Nanobody mutations against a Parcubacteria RelE/ParE family toxin

The site posed a problem of mixed chemistry: its helices placed leucines and isoleucines among lysines and arginines, so a binder had to cover nonpolar surface while accommodating positive charge. The target was a type II toxin-antitoxin system RelE/ParE family toxin from the Parcubacteria group, possibly a single domain of it. All structures and binding changes described here were computed, not measured.

Target sequence: MDKIKKALRKLDAKEQKLVREALILLKAGQYDTLDLKKLKGRDDIYRIRKGSIRIIFRKDRAGKIYILAIERRSNTTYNF

Starting nanobody: QVQLQESGGGLVQAGGSLRLSCAASGTITDDTIMGWYRQAPGKERELVAGIFYDGSAAYADSVKSRFTISRDNAKNTVYLQMNSLKPEDTAVYYCAAGLADERGFDYWGQGTQVTVSS

The predicted pose of the binder on its target:
Amino acid sequence: MDKIKKALRKLDAKEQKLVREALILLKAGQYDTLDLKKLKGRDDIYRIRKGSIRIIFRKDRAGKIYILAIERRSNTTYNF
Amino acid sequence: QVQLQESGGGLVQAGGSLRLSCAASGTITDDTIMGWYRQAPGKERELVAGIFYDGSAAYADSVKSRFTISRDNAKNTVYLQMNSLKPEDTAVYYCAAGLADERGFDYWGQGTQVTVSS
């Protein structure tokens, strides 16, 4: 959780609210309401887009979620 | 450990309103998400709404604009205000709690029946 709190502190209040809303849906398994894509080259890493924010997470075989990054989107495309 | 106790369910006419309460006992931290789920006969249990300690909330699309989740941190209580109720909202409503960085919810209430008549 400290990684999530640290990343959130870099965001403004509106952005923090968007991330928290996405995390509620992710925890509930409501993936159809999220802009979610699996990242190319990995079977266990996913990306959620929410406004100007990107959330990257890993999902293990037991279904546990590990937040890897929370960052503002840029014009730069990332390859994994 | 956390224990959850729901109240406020009942029978209501379509278009009416109902307010559910969920009182939590035990340790609740700022990492805890609380929420409401519902299960109609023959359907899977589905999210209705969830809320962080700071009041940040998310809703299922089917209830957005009609339902409002809120919390009173001093009482460790979460509320679900349900307005403009439809027969499709008929279900057993469950309160749930869990940590934000884990899949699923670890704690569940016993459920409270909401029945919306046409």

Numbering ran sequentially along each chain, without an antibody scheme. Mutated residues always belonged to the binder, and their contact partners to the target. Each mutant was compared with the parent sequence, the best design up to that point.

1. Asp31Glu and Ile33Arg were made together in CDR1. Asp31 had lain against target Met1 and formed a salt bridge with Lys5, while Ile33 covered Ile24 and Lys27. With both adopted, the binder was predicted to hold the target far more loosely. No reliable binding mode emerged. Arginine beside target Ile24 and Lys27 may have been poorly accommodated, though the mutations were not separated.

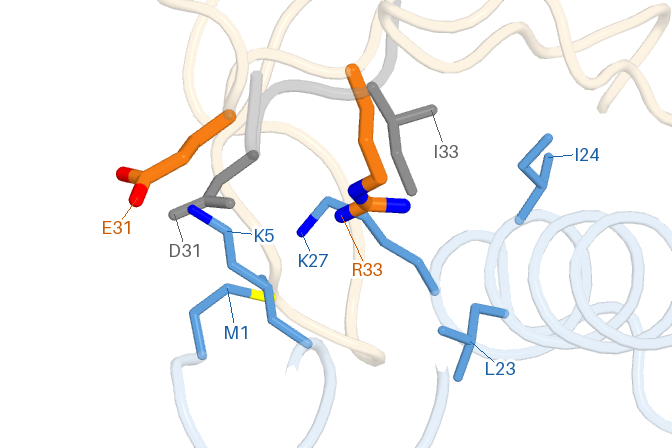
Asp31Glu and Ile33Arg overlaid on the earlier pose near target Met1, Lys5, Ile24 and Lys27, with old side chains gray, new ones orange and target residues blue. Here and below, any dashes link polar atoms that lie close in one sampled model; only those that persist from model to model count as bonds in the text.

2. Phe52Trp enlarged a CDR2 ring that rested on target Arg20, Leu23 and Ile24. Predicted engagement of the target intensified, and this mutant became the parent. Tryptophan kept those contacts and added a hydrogen bond to the Arg20 backbone, while binder Glu102 gained a salt bridge with target Lys64. The indole probably suited this helix by combining a broad nonpolar face with a hydrogen-bond donor.

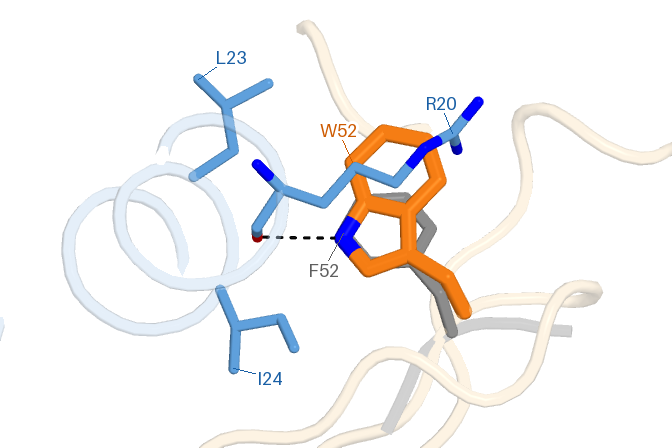
Phe52Trp beside target Arg20, Leu23 and Ile24.

3. Glu102Ser removed the CDR3 carboxylate paired with target Lys64, at a position that also made a backbone hydrogen bond to Lys27. Against the parent sequence, it likely tied on predicted binding and was not kept. Serine preserved the Lys27 bond and lost the Lys64 contact, suggesting that the salt bridge contributed little.

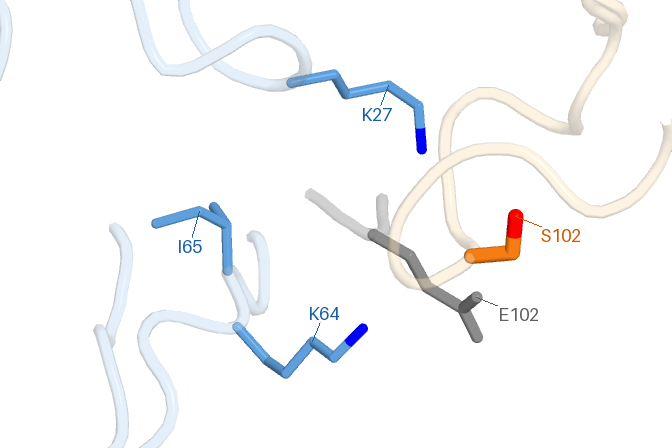
Glu102Ser with target Lys27, Lys64 and Ile65.

4. Leu99Trp and Ala100Glu altered adjacent CDR3 residues. Leu99 had made a backbone hydrogen bond to target Lys27, which Ala100 only grazed. Placed in the parent, the pair shifted predicted binding unfavorably. Trp99 reached target Ile4, Leu23 and Lys27 but lost the hydrogen bond, and Glu100 stayed peripheral. Binder Asp31 also came near the like-charged target Asp2. Either mutation could have unsettled the loops.

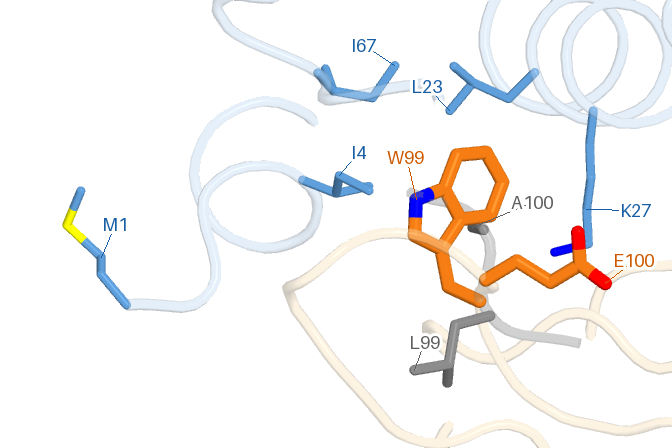
Leu99Trp and Ala100Glu with target Met1, Ile4, Leu23, Lys27 and Ile67.

5. Ala58Met lengthened a CDR2 side chain seated against target Glu21, Ile24 and Leu25. With methionine adopted, modelled binding became much looser, and the binder could not be placed with confidence. The alanine methyl probably filled the available space, so a longer chain would have pushed the surfaces apart.

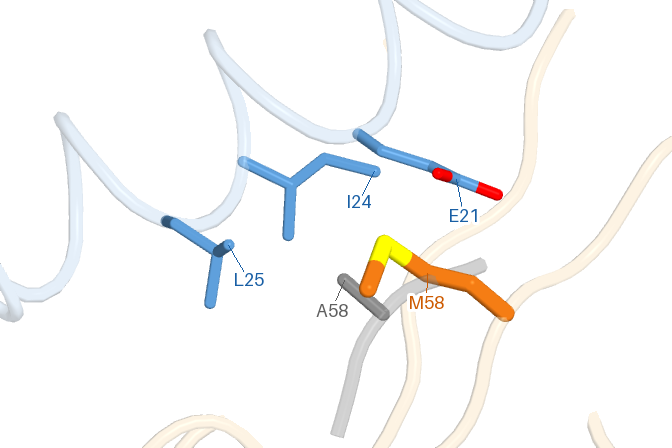
Ala58Met beside target Glu21, Ile24 and Leu25.

6. Ala100Gly removed a CDR3 methyl at the fringe of target Lys27. Predicted engagement persisted unchanged, and alanine stayed. Glycine only skimmed target Ile4, Leu23 and Lys27, while a backbone hydrogen bond to Lys27 passed from binder Glu102 to Arg103. The methyl had apparently buried too little surface to be missed.

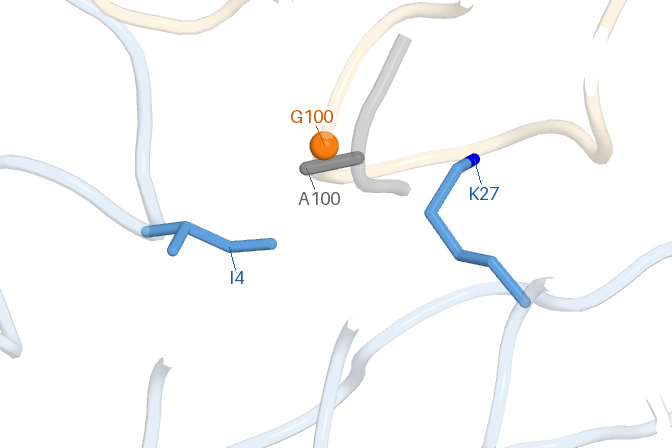
Ala100Gly near target Ile4 and Lys27.

7. Trp52Met replaced the indole that covered target Arg20, Leu23 and Ile24 and bonded to the Arg20 backbone. Against the parent, this mutant likely lost on predicted binding. Methionine still met Arg20 and Ile24 but gave up Leu23 and the hydrogen bond. A flexible nonpolar chain seemed an incomplete substitute for a broad ring.

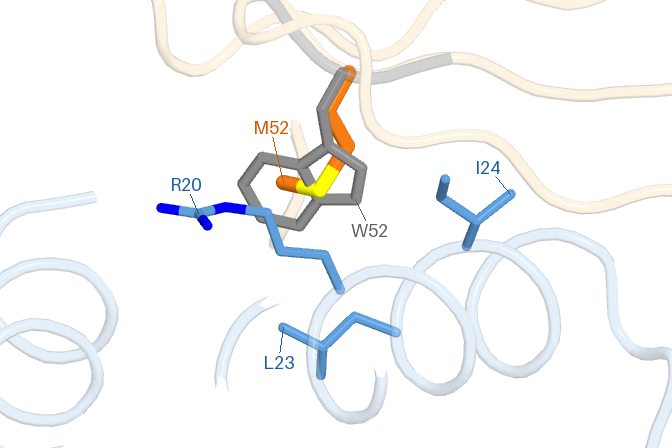
Trp52Met beside target Arg20, Leu23 and Ile24.

8. Trp52Phe and Tyr53Arg changed the same indole and its CDR2 neighbor, which had no lasting target contact. Together they left predicted binding where it was, and neither was kept. Phenylalanine covered target Arg20, Leu23 and Ile24 without the hydrogen bond, Arg53 found no steady partner, and binder Ser56 gained contact with target Lys17. Since phenylalanine alone had trailed tryptophan, Arg53 may have compensated indirectly, but the contacts did not establish this.

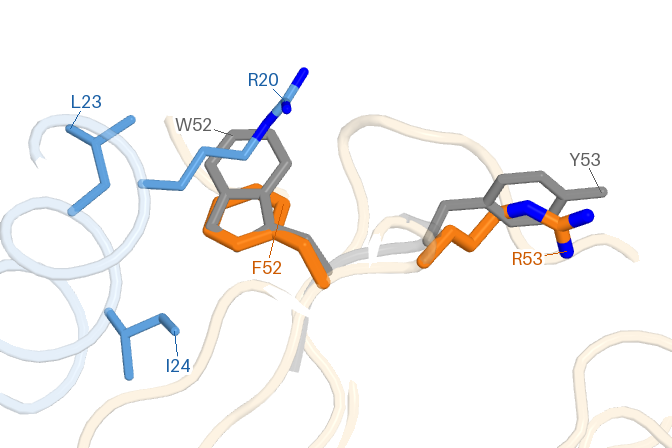
Trp52Phe and Tyr53Arg with target Arg20, Leu23 and Ile24.

9. Asp30Asn in CDR1 was combined with Arg103Lys in CDR3. Asp30 had formed a salt bridge with target Lys5, and Arg103 had leaned on Ile65 near the positive Lys59. With both adopted, the binder was expected to bind as before, so the parent stood. Asn30 merely brushed target Arg20, and Lys103 brushed Lys64 and Ile65. The lost bridge may have been dispensable, or offset by relief of the repulsion from Lys59.

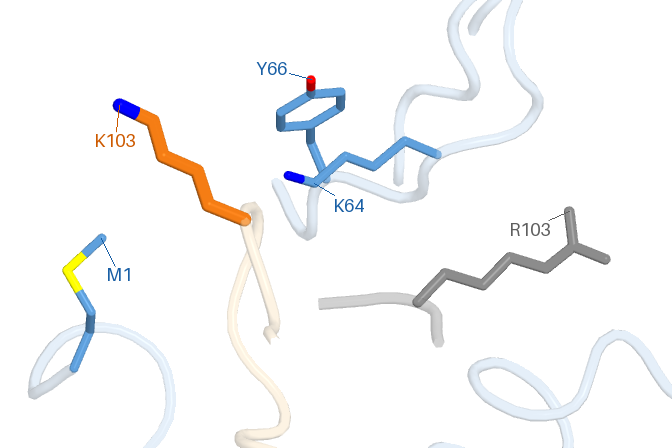
Arg103Lys, with the old binder overlaid on the new pose, near target Met1, Lys64 and Tyr66.

10. Arg103Gly removed the side chain lying against target Ile65 and near Lys59. Computed engagement held steady, and arginine was retained. Gly103 made backbone hydrogen bonds with target Lys27 and Ile65, and binder Asp101 made one with target Ile67, while binder Glu102 lost its salt bridge. The loop appeared able to trade side-chain contacts for backbone ones without net gain.

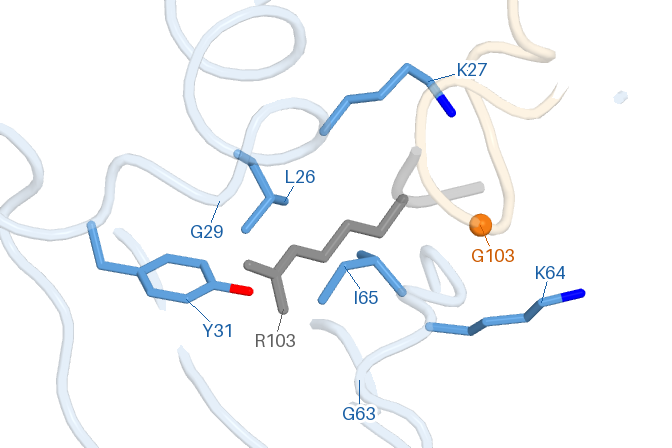
Arg103Gly with target Leu26, Lys27, Lys64 and Ile65.

11. Ala100Val added a branched side chain where alanine had scarcely reached target Lys27. Against the parent, it likely won on predicted binding and was carried forward. Valine settled against target Leu23 and Lys27, and binder framework Tyr37 gained contact with target Ala28. Valine probably filled nonpolar space that alanine and glycine had left open, outweighing binder Glu102's lost contacts with target Lys27 and Lys64.

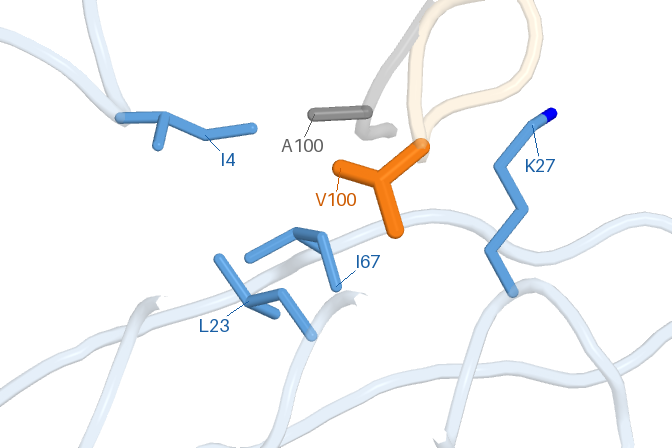
Ala100Val with target Ile4, Leu23, Lys27 and Ile67.

12. Glu102Arg reversed the charge of a residue that now shared a backbone hydrogen bond with target Ile65. In the parent sequence, it shifted modelled binding unfavorably. Arg102 made a backbone bond to target Lys27 instead. Serine had been tolerated here in an earlier parent, so the likelier cause was a bulky cation near the target's lysines, rather than loss of the acid.

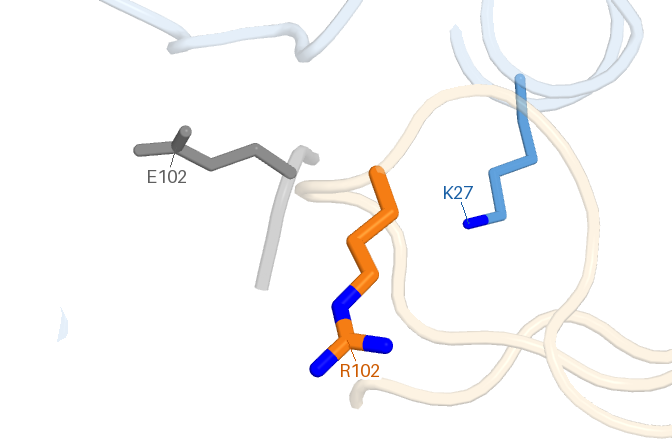
Glu102Arg, with the old binder overlaid on the new pose, near target Lys27.

13. Tyr59Asp replaced a CDR2 ring in glancing contact with target Leu25. With aspartate adopted, the binder was predicted to bind more loosely. Asp59 made no persistent target contact. So small a contact change explained little, although tyrosine may have supported the segment holding binder Ala58.

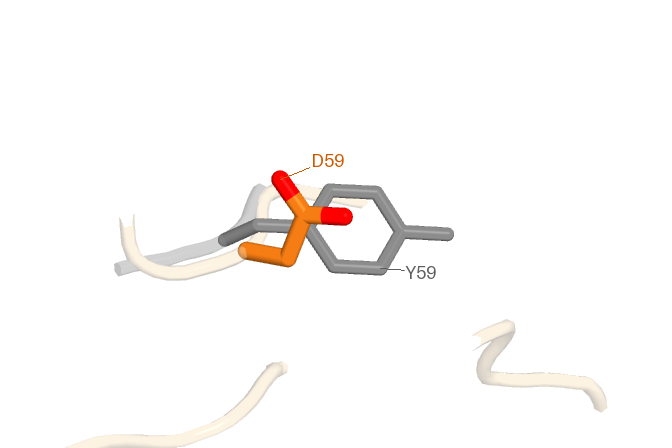
Tyr59Asp, with no target residue close enough to be drawn.

14. Ala57Phe put a ring at a CDR2 position that lightly touched target Glu21 and Ile24. Predicted engagement waned. Phenylalanine touched the same residues just as lightly, so its bulk bought no new interface, and the contacts left the loss unexplained.

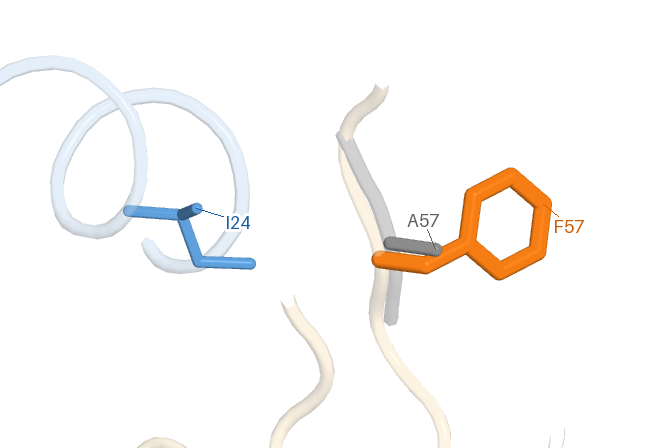
Ala57Phe near target Ile24.

15. Asp101Phe and Phe105Glu were made together in CDR3. Asp101 had hovered near target Met1, Ile4, Ile65 and Ile67, while Phe105 had no steady contact in this parent. The pair likely won on predicted binding and became the new parent. Phe101 nestled among target Ile4, Lys5, Leu8, Leu23, Ile67 and Ile70, whereas Glu105 stayed unengaged. Binder Val100 reached target Ile67, and binder Asp31 and Glu102 replaced Asp30 in pairing with target Lys5. Putting a ring instead of a carboxylate into this nonpolar pocket was a plausible cause, but neither mutation was tested alone.

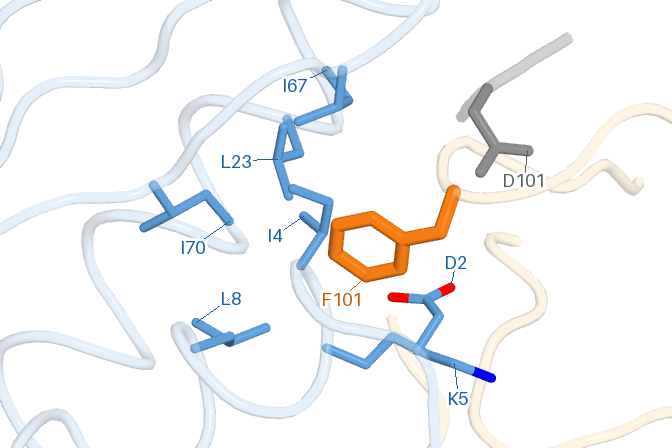
Asp101Phe with target Ile4, Lys5, Leu8, Leu23, Ile67 and Ile70.

16. Phe101Met exchanged the ring in that pocket for a flexible thioether. Placed in the parent, it left expected binding where it was, and phenylalanine remained. Methionine kept target Ile4, Leu8 and Leu23 but lost Lys5, Ile67 and Ile70. The pocket seemed to accept a sizable nonpolar group whether or not it was aromatic.

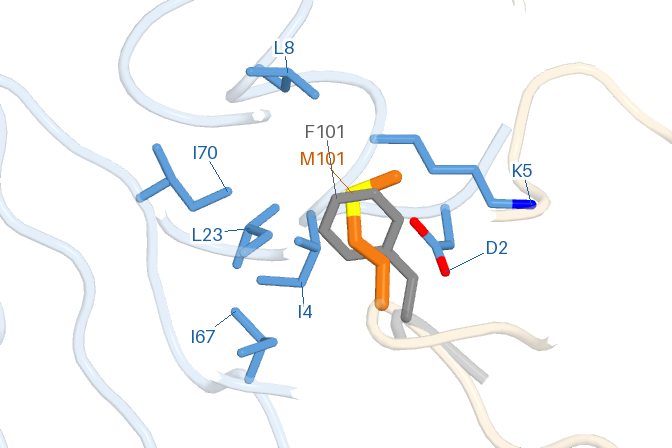
Phe101Met with target Ile4, Lys5, Leu8, Leu23, Ile67 and Ile70.

17. Asp31Arg and Leu99Ile changed residues that made, respectively, a salt bridge with target Lys5 and a backbone hydrogen bond to Lys27. With both adopted, modelled binding became looser. Both interactions vanished, and the new residues lay against target Met1. Binder Asp30 resumed pairing with Lys5, but binder Val100 slipped off target Leu23 and Ile67. Either charge reversal or altered branching in CDR3 could have been responsible.

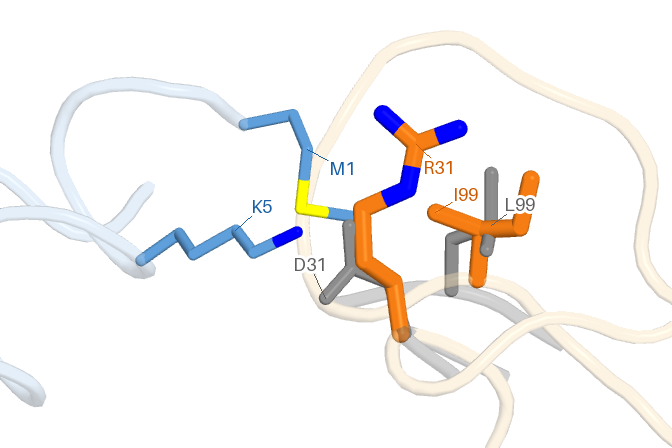
Asp31Arg and Leu99Ile near target Met1 and Lys5.

18. Met34Phe changed a CDR1 residue with no sustained target contact. Predicted engagement persisted unchanged, and methionine was kept. Phe34 also stayed off the target, although binder Ile33 lost contact with target Ile24. This position usually faces the nanobody core, which probably accommodated the ring.

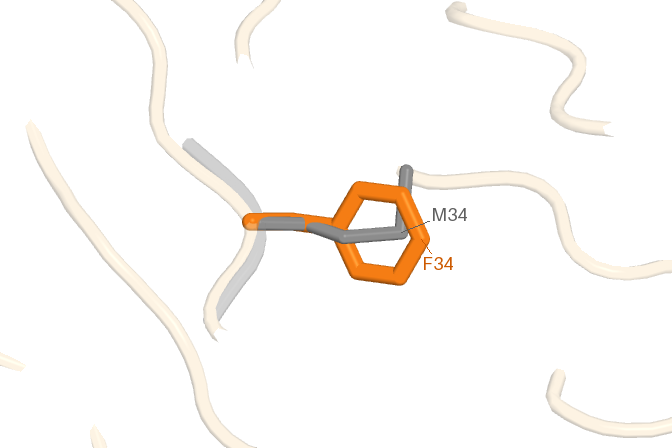
Met34Phe, with no target residue near enough to be shown.

19. Gly50Arg introduced a long, charged side chain where CDR2 just skirted target Ile24. Against the parent, it likely lost on predicted binding, and by a wide margin. No dependable complex was obtained. Glycine probably allowed a close approach to the helix, leaving neither room nor a polar partner for arginine.

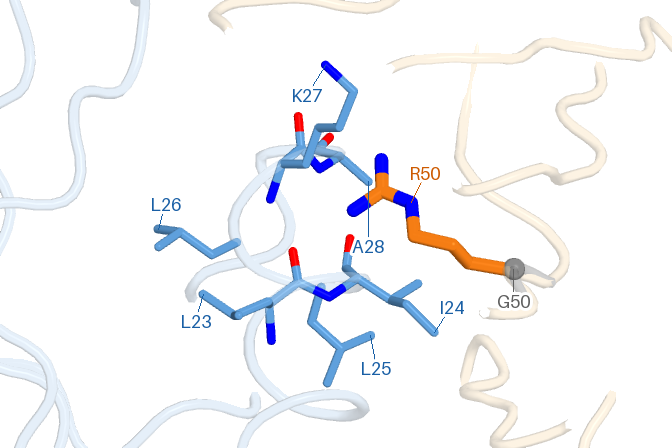
Gly50Arg overlaid on the earlier pose near target Leu23, Ile24, Leu25, Lys27 and Ala28.

The best design was the mutant from step 15, carrying Phe52Trp, Ala100Val, Asp101Phe and Phe105Glu. It was predicted to bind far better than the starting nanobody, with a confidently modelled interface.

Final nanobody: QVQLQESGGGLVQAGGSLRLSCAASGTITDDTIMGWYRQAPGKERELVAGIWYDGSAAYADSVKSRFTISRDNAKNTVYLQMNSLKPEDTAVYYCAAGLVFERGEDYWGQGTQVTVSS

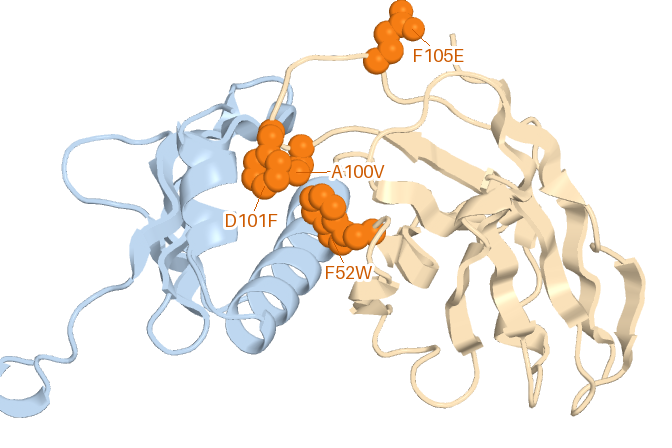
The final complex, with the target pale blue, the binder pale orange and side chains that differ from the start as orange spheres.

The predictions favored a nonpolar center on the binder: tryptophan at 52 over target Arg20, Leu23 and Ile24, valine at 100 against Leu23 and Lys27, and phenylalanine or methionine at 101 in the pocket lined by Ile4, Leu8 and Leu23. Binder Ile33, Tyr37 and Leu47 extended this coverage over target Ile24, Ala28 and Gln30, and Leu99 held a backbone bond to Lys27. Around the center, binder Asp31 and Glu102 paired with target Lys5, Asp54 with Arg20, and Asp106 with Lys27, although not every salt bridge appeared necessary and position 103 was permissive.

The predictions also favored keeping binder Gly50, Ala57 and Ala58 small where they faced the helix around target Ile24, and retaining Tyr59. They disfavored arginine at binder positions 50 and 102. Arginine at 31 or 33 and replacement of Leu99 were also suspect, though these were seen only in double mutants.